# Nanobody mutations against a Desulfurococcaceae RNA-binding protein

The target was an RNA-binding protein from Desulfurococcaceae, or possibly one domain of it: MGFVEVVGKNGILVVRPSVNVREDLIGSLVYDSNLRRLGKIVDIIGRVDDPRIIVKLESRDLASTIRDYNVYYEPVKRKGTRKQGGETQ

The starting nanobody, numbered sequentially along the chain: QVQLVESGGALVQPGGSLRLSCAASGFTSSFSTMRWYRQAPGKEREWVAGIVSVIDYKSYEDSVKGRFTISRDDARNTVYLQMNSLKPEDTAVYYCAKRDFSDSRITPLYWGQGTQVTVSS

Predicted complex (target, then binder):
Amino acid sequence: MGFVEVVGKNGILVVRPSVNVREDLIGSLVYDSNLRRLGKIVDIIGRVDDPRIIVKLESRDLASTIRDYNVYYEPVKRKGTRKQGGETQ
Amino acid sequence: QVQLVESGGALVQPGGSLRLSCAASGFTSSFSTMRWYRQAPGKEREWVAGIVSVIDYKSYEDSVKGRFTISRDDARNTVYLQMNSLKPEDTAVYYCAKRDFSDSRITPLYWGQGTQVTVSS
Repeated sequence: MGFVEVVGKNGILVVRPSVNVREDLIGSLVYDSNLRRLGKIVDIIGRVDDPRIIVKLESRDLASTIRDYNVYYEPVKRKGTRKQGGETQ
Repeated sequence: QVQLVESGGALVQPGGSLRLSCAASGFTSSFSTMRWYRQAPGKEREWVAGIVSVIDYKSYEDSVKGRFTISRDDARNTVYLQMNSLKPEDTAVYYCAKRDFSDSRITPLYWGQGTQVTVSS
């Protein structure tokens, strides 16, 4: 879970996470509170104890439709855990 | 061929200033994050500053805030770190790193070779 801190140009969001984050979130899909898919996590920046999540929206047009700044995402399981959905590795 | 080249490292007295540059080439994506880390001898590499392209969002480590400024020149694909009021504790090798992203792809971090900054009396 996180909160949109900045709605940037060209479909870029800056999200403040509510819990500690790790690199395995990169590539995760991002949803609003109505489970509408917004985009994906493309990076995590900043200090380890005060990070920011960078989200790229699927479409720039989605930026103007955001009214609920609470967003939701789950880690992409690639290293140290195995995927349950039959993806490769 | 993807390449990051840092420059501008030098020996400087306490209280002095330096400007580091990180020139990127061979990258093809429209969007990126660029960042500076530093590593002193015997210490772990630590975050210094970062910038998100196109939106001019900047983030700094607390100990450099107010003294260091990150900026970018998109035409030259270059990121700068202006370092003012330098202290001996700023002595380190400074590395830039870049992650590109597009609709279909997110790259690993690419790293430069580093540039040495030495602050001593």

All the structures and binding outcomes here were computed, and none was measured.

## CDR1 and CDR3 around target D43 and K56

The first design made the mutation T33H in CDR1, where threonine had hydrogen-bonded to target D43 and rested against target I45. It yielded a far looser predicted binder, so the starting nanobody remained the parent. No reliable bound structure emerged, perhaps because the histidine ring was too bulky for the site.

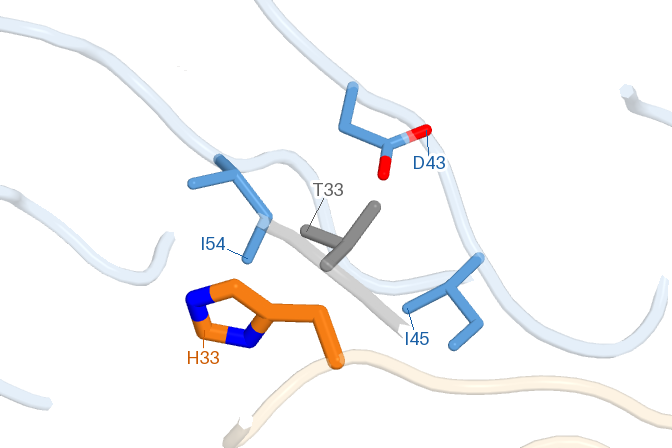
T33H beside target D43, I45 and I54, with the old side chain gray, the new one orange and the target's residues blue. In every panel, a dashed line is a polar contact in that particular model; the text follows the consensus of the predictions, so the two can differ.

F101W replaced a CDR3 phenylalanine that lay against target I12, V42 and K56. With it, the modelled association seemed to improve, and this design became the parent. Tryptophan kept those contacts and added target I54, although binder F31 lost its hold on target N10 and K56. The larger ring probably covered this mostly nonpolar patch more fully.

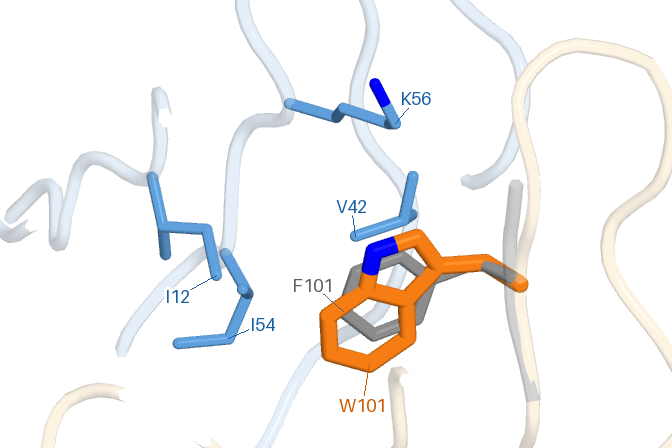
F101W among target I12, V42, I54 and K56.

The next design combined F31D, M34V, R35S and S104Y. Binder F31 had only grazed target N10 and I12, M34 had no stable contact, and S104 had brushed target K40. Binder R35 had a salt bridge to target D43 and a hydrogen bond to the target I44 backbone. Predicted affinity was gained, and all four mutations were carried forward.

Binder D31 now paired with target K56, while S35 gave up both of the arginine's bonds. Binder Y104 made backbone hydrogen bonds with target K40 and lay against target K40, K56 and E58. The tyrosine plausibly helped, but no mutation was tested alone.

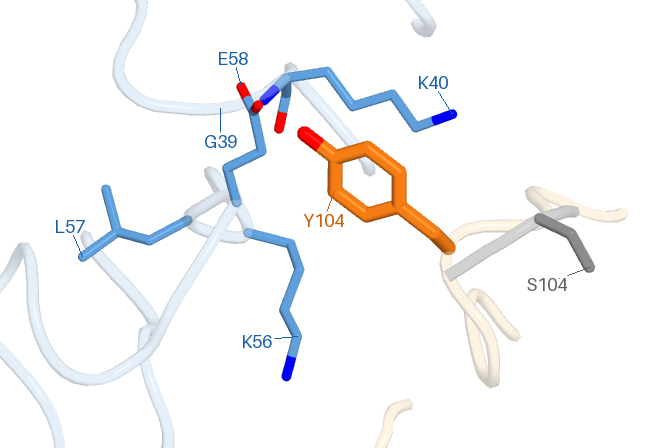
S104Y beside target G39, K40, K56, L57 and E58.

W101G removed the ring that sat on target I12, V42 and K56. Applied to the parent, it yielded a much looser binder in the prediction and was dropped. The nanobody could no longer be placed with confidence. Glycine likely left the patch uncovered and made CDR3 more flexible.

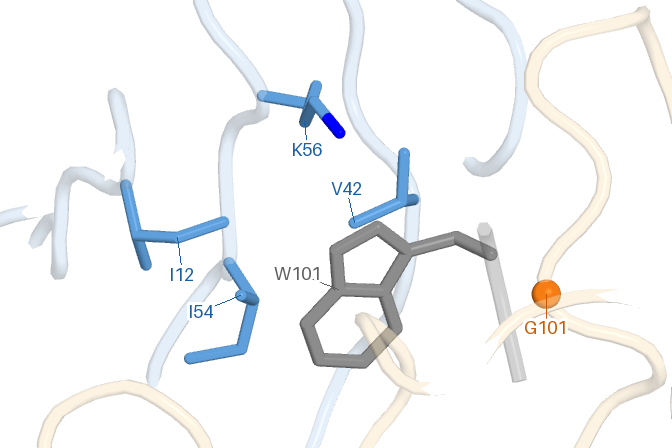
W101G among target I12, V42, I54 and K56.

## The CDR loops across the target's strands

S53I changed a CDR2 serine with no lasting target contact. The computed association seemed to improve, and this design became the parent. Isoleucine made no lasting contact either, so the contacts did not explain the gain.

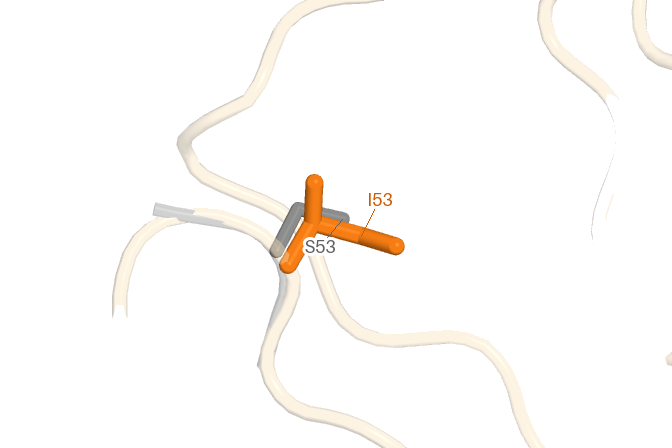
S53I, with no target residue near enough to draw.

D31N took the charge off a CDR1 aspartate that, in this parent, only grazed target K56. Predicted affinity was neither gained nor lost, and the parent stayed. Asparagine had no stable partner, and binder Y104 lost its backbone hydrogen bond to target K40. Neither that bond nor the charge appeared essential.

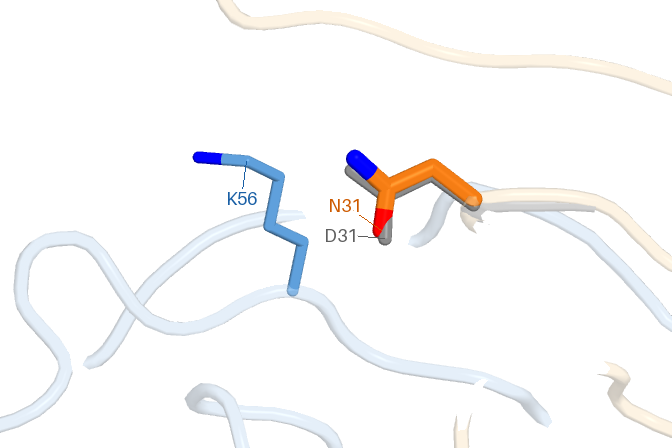
D31N near target K56.

D31F, S35R, W101F and Y104S together restored four starting residues. Binder D31 and S35 had lightly touched target K56 and I45, respectively. Binder W101 had covered target I12, V42, I54 and K56, and Y104 had engaged target K40 and K56. The set yielded a looser predicted binder and was not kept.

Binder R35 regained its bonds to target D43 and I44, and F31 again met target N10 and K56. However, binder F101 fell short of target I54, and S104 hardly reached target K40. The two larger CDR3 side chains may have been worth more than the recovered CDR1 contacts.

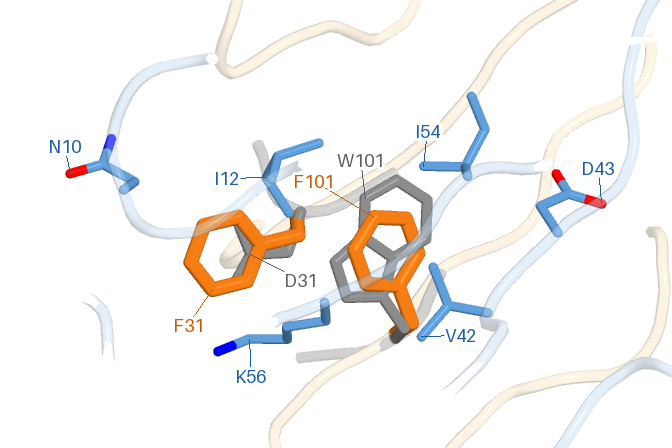
W101F and D31F with target N10, I12, V42, D43, I54 and K56.

T33N replaced the threonine that hydrogen-bonded to target D43 and touched target I45. The modelled association seemed to hold, and the parent was unchanged. Asparagine kept both interactions, suggesting that another compact polar residue could do the job. Elsewhere, binder Y57 reached target I45 and Y104 bonded to the backbone of target L57 and E58, without evident benefit.

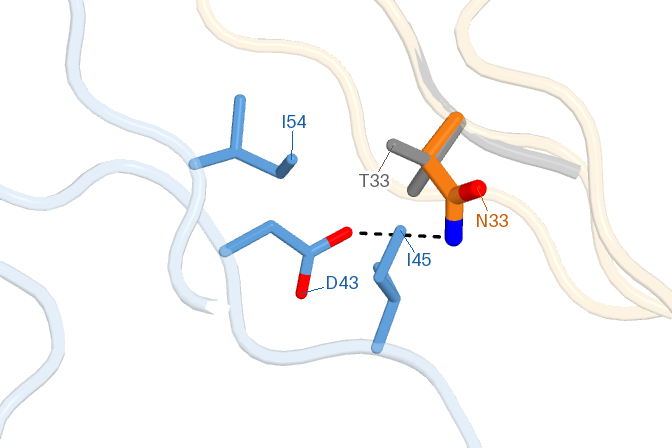
T33N beside target D43, I45 and I54.

Y57D put an acid in place of the CDR2 ring resting on target V6 and V14. Computed affinity neither rose nor fell appreciably, and the parent kept its tyrosine. Aspartate only skimmed the two valines, so this hydrophobic contact probably contributed little.

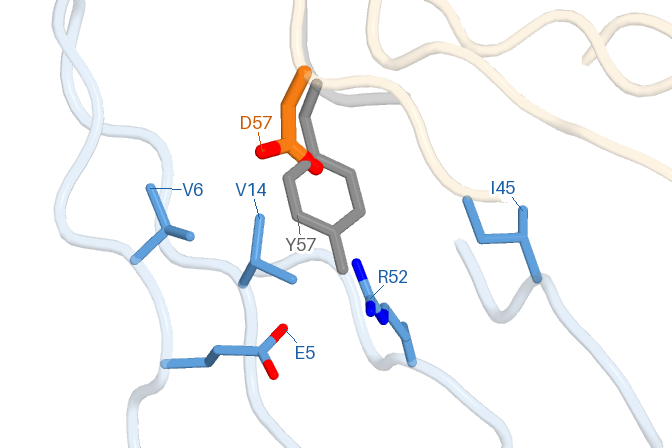
Y57D near target E5, V6, V14, I45 and R52.

S35N lengthened a CDR1 serine that just reached target I45. It yielded a binder predicted to be equivalent to the parent and was not adopted. Asparagine sat more fully against target I45, but a polar amide presumably gained little from a hydrocarbon neighbor.

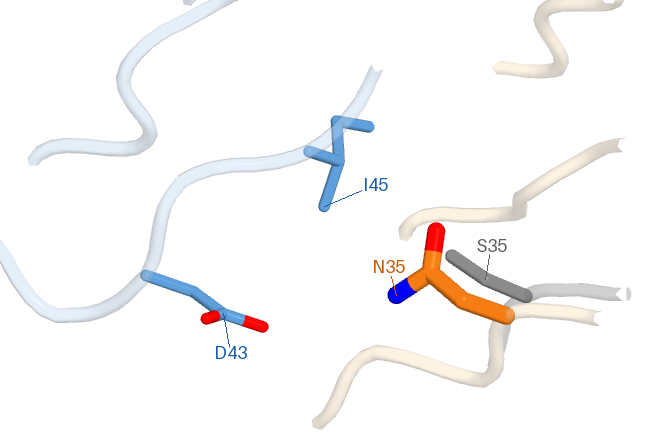
S35N beside target D43 and I45.

## The interface center and the flank at target K40

T33S, Y57R, R99T and W101M were made together. Binder T33 had hydrogen-bonded to target D43, and R99 in CDR3 had formed salt bridges with target E23 and D43. Binder Y57 had rested on target V6 and V14, and W101 on the patch around target V42. The predicted association deteriorated sharply, and the design was discarded.

There was no trustworthy complex to inspect. Losing both the arginine's charge and the tryptophan's broad surface was a likely cause, though the mutations' effects could not be separated.

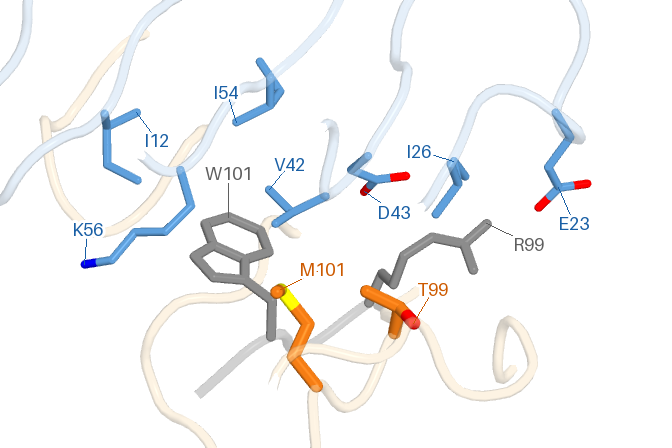
W101M and R99T, laid onto the parent's pose, with target I12, E23, I26, V42, D43, I54 and K56.

Another design carried D31Q, V54F, I55Y and Y104W. In CDR2, V54 had contacted target N10 and I12, and I55 had lain along target G8, K9 and I12. Binder D31 had grazed target K56, while Y104 had met target K40 and K56. As a result of these mutations, predicted affinity was lost, and the parent stood.

Binder Q31 hydrogen-bonded to target K56, and W104 spread onto target L57 and E58 but lacked the backbone bond to target K40. Binder Y55 traded target G8 and K9 for N10, while binder F54 and W101 both lost target I12. The extra bulk may have disturbed the fit around that isoleucine.

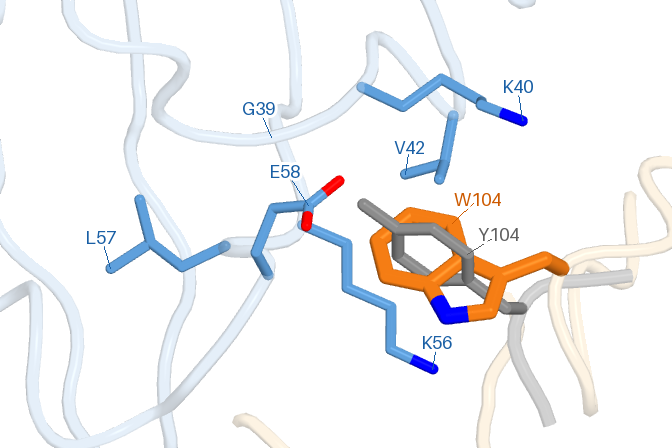
Y104W with target G39, K40, V42, K56, L57 and E58.

S30N, D31F, V34M and Y104E came next. Binder S30 and V34 had no stable contacts, D31 had brushed target K56, and Y104 had lain against target K40 and K56. The combination yielded a looser binder in the model and was set aside.

Binder N30, M34 and E104 made no lasting contact, and F31 only skimmed target N10, I12 and R60, although binder D103 gained a salt bridge to target K56. The target's lysines may have suited a ring along their hydrocarbon stems better than an opposite charge at position 104, but the CDR1 mutations could also have been responsible.

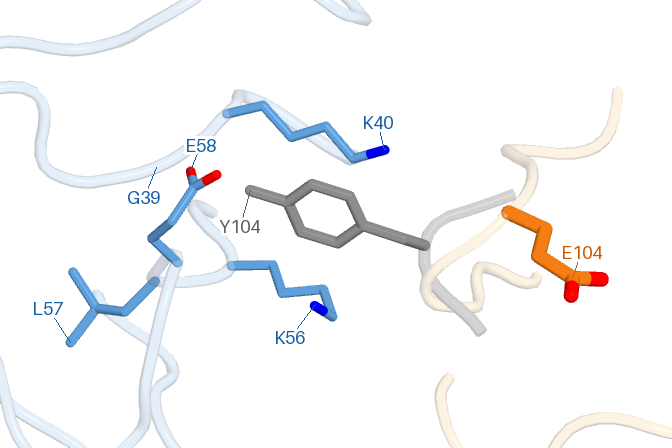
Y104E near target G39, K40, K56, L57 and E58.

T33I, S59T, R99K and Y104F were then combined. Binder T33 had hydrogen-bonded to target D43, S59 had grazed target I45, R99 had bridged target E23 and D43, and Y104 had a backbone bond to target K40. The computed association seemed to deteriorate greatly, so none was kept.

Binder I33 touched target D43, I45 and I54 without a hydrogen bond, and K99 paired with target D43 but not E23. Binder F104 stayed against target K40 and K56 without the backbone bond, and T59 made only glancing contacts. Taken together, the lost polar interactions probably outweighed the added nonpolar contact.

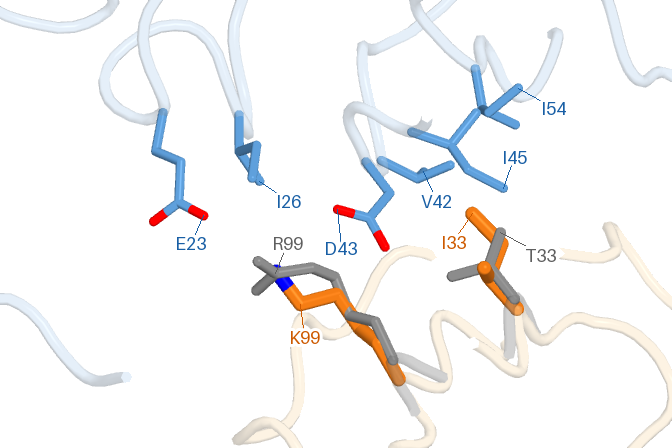
R99K and T33I with target E23, I26, V42, D43, I45 and I54.

D31N, T33H, I55Q and W101L spanned all three loops. Binder D31 had brushed target K56, T33 had bonded to target D43, I55 had lined target G8, K9 and I12, and W101 had covered the patch around target V42. Much predicted affinity was lost, and the parent was retained. No dependable binding geometry was found. T33H alone had done the same in the starting nanobody, so it may have been enough here, leaving the cost of the others unknown.

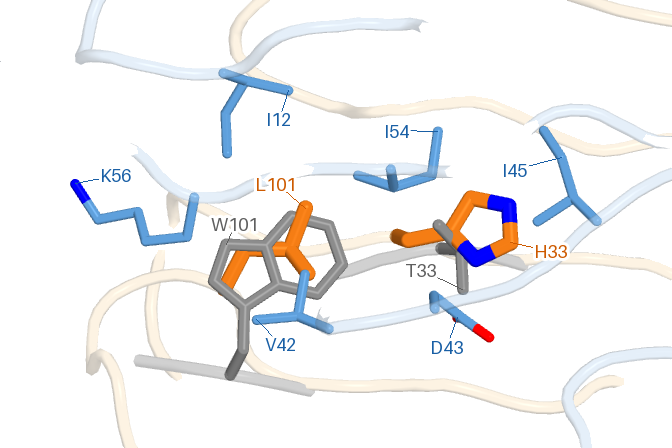
W101L and T33H with target I12, V42, D43, I45, I54 and K56.

## The contacts at target N10 and D43

V54D put a charge where the CDR2 valine had touched target N10 and I12. It yielded a binder expected to be about equal to the parent and was not carried forward. Aspartate hydrogen-bonded to target N10 and let go of target I12, apparently an even exchange.

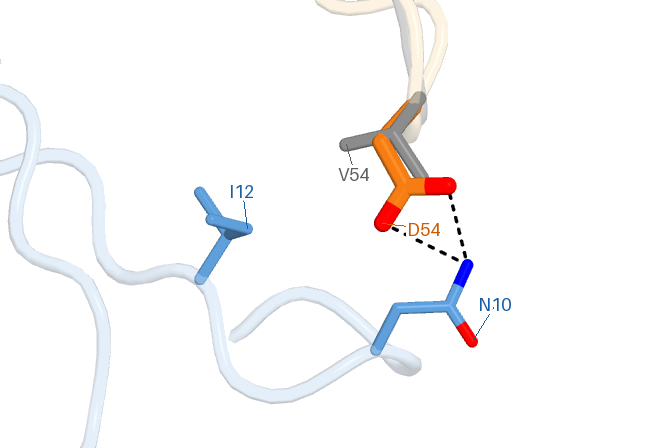
V54D beside target N10 and I12.

T33S removed a methyl group from the threonine that bonded to target D43 and leaned on target I45. The predicted association seemed to hold, and the parent stayed. Serine kept the hydrogen bond but lost target I45, which binder Y57 picked up, while binder W101 reached target D43. The hydroxyl therefore appeared to matter more than the methyl.

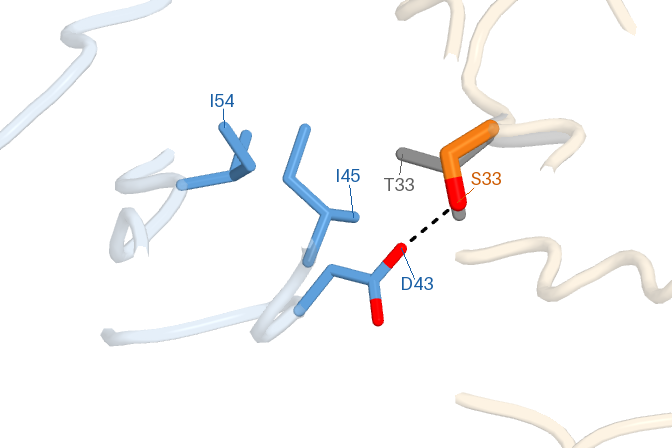
T33S beside target D43, I45 and I54.

## The whole interface

The best design was the parent established by S53I, carrying F31D, M34V, R35S, S53I, F101W and S104Y. It had a confidently modelled interface and was predicted to bind far better than the starting nanobody.

Its sequence: QVQLVESGGALVQPGGSLRLSCAASGFTSSDSTVSWYRQAPGKEREWVAGIVIVIDYKSYEDSVKGRFTISRDDARNTVYLQMNSLKPEDTAVYYCAKRDWSDYRITPLYWGQGTQVTVSS

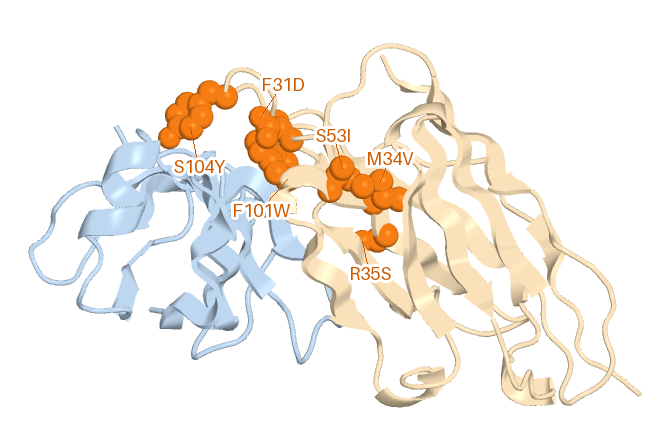
The final complex, with the target pale blue, the binder pale orange and the side chains that differ from the start as orange spheres.

The predictions favored a large aromatic at binder position 101, with tryptophan covering target I12, V42, I54 and K56. At binder position 33 they favored a compact hydrogen-bond donor for target D43, whether threonine, serine or asparagine. Arginine at 99, spanning target E23 and D43, and tyrosine at 104, against target K40 and K56, also looked valuable, although both positions were only changed in combinations. Isoleucine at 53 was favored for no visible reason.

Binder positions 31, 35, 54 and 57 each tolerated the polar replacement tried there alone. The predictions argued most clearly against histidine at 33 and glycine at 101. More tentatively, they argued against weakening the polar bonds to target E23 and D43, or crowding the area around target I12 with large CDR2 rings.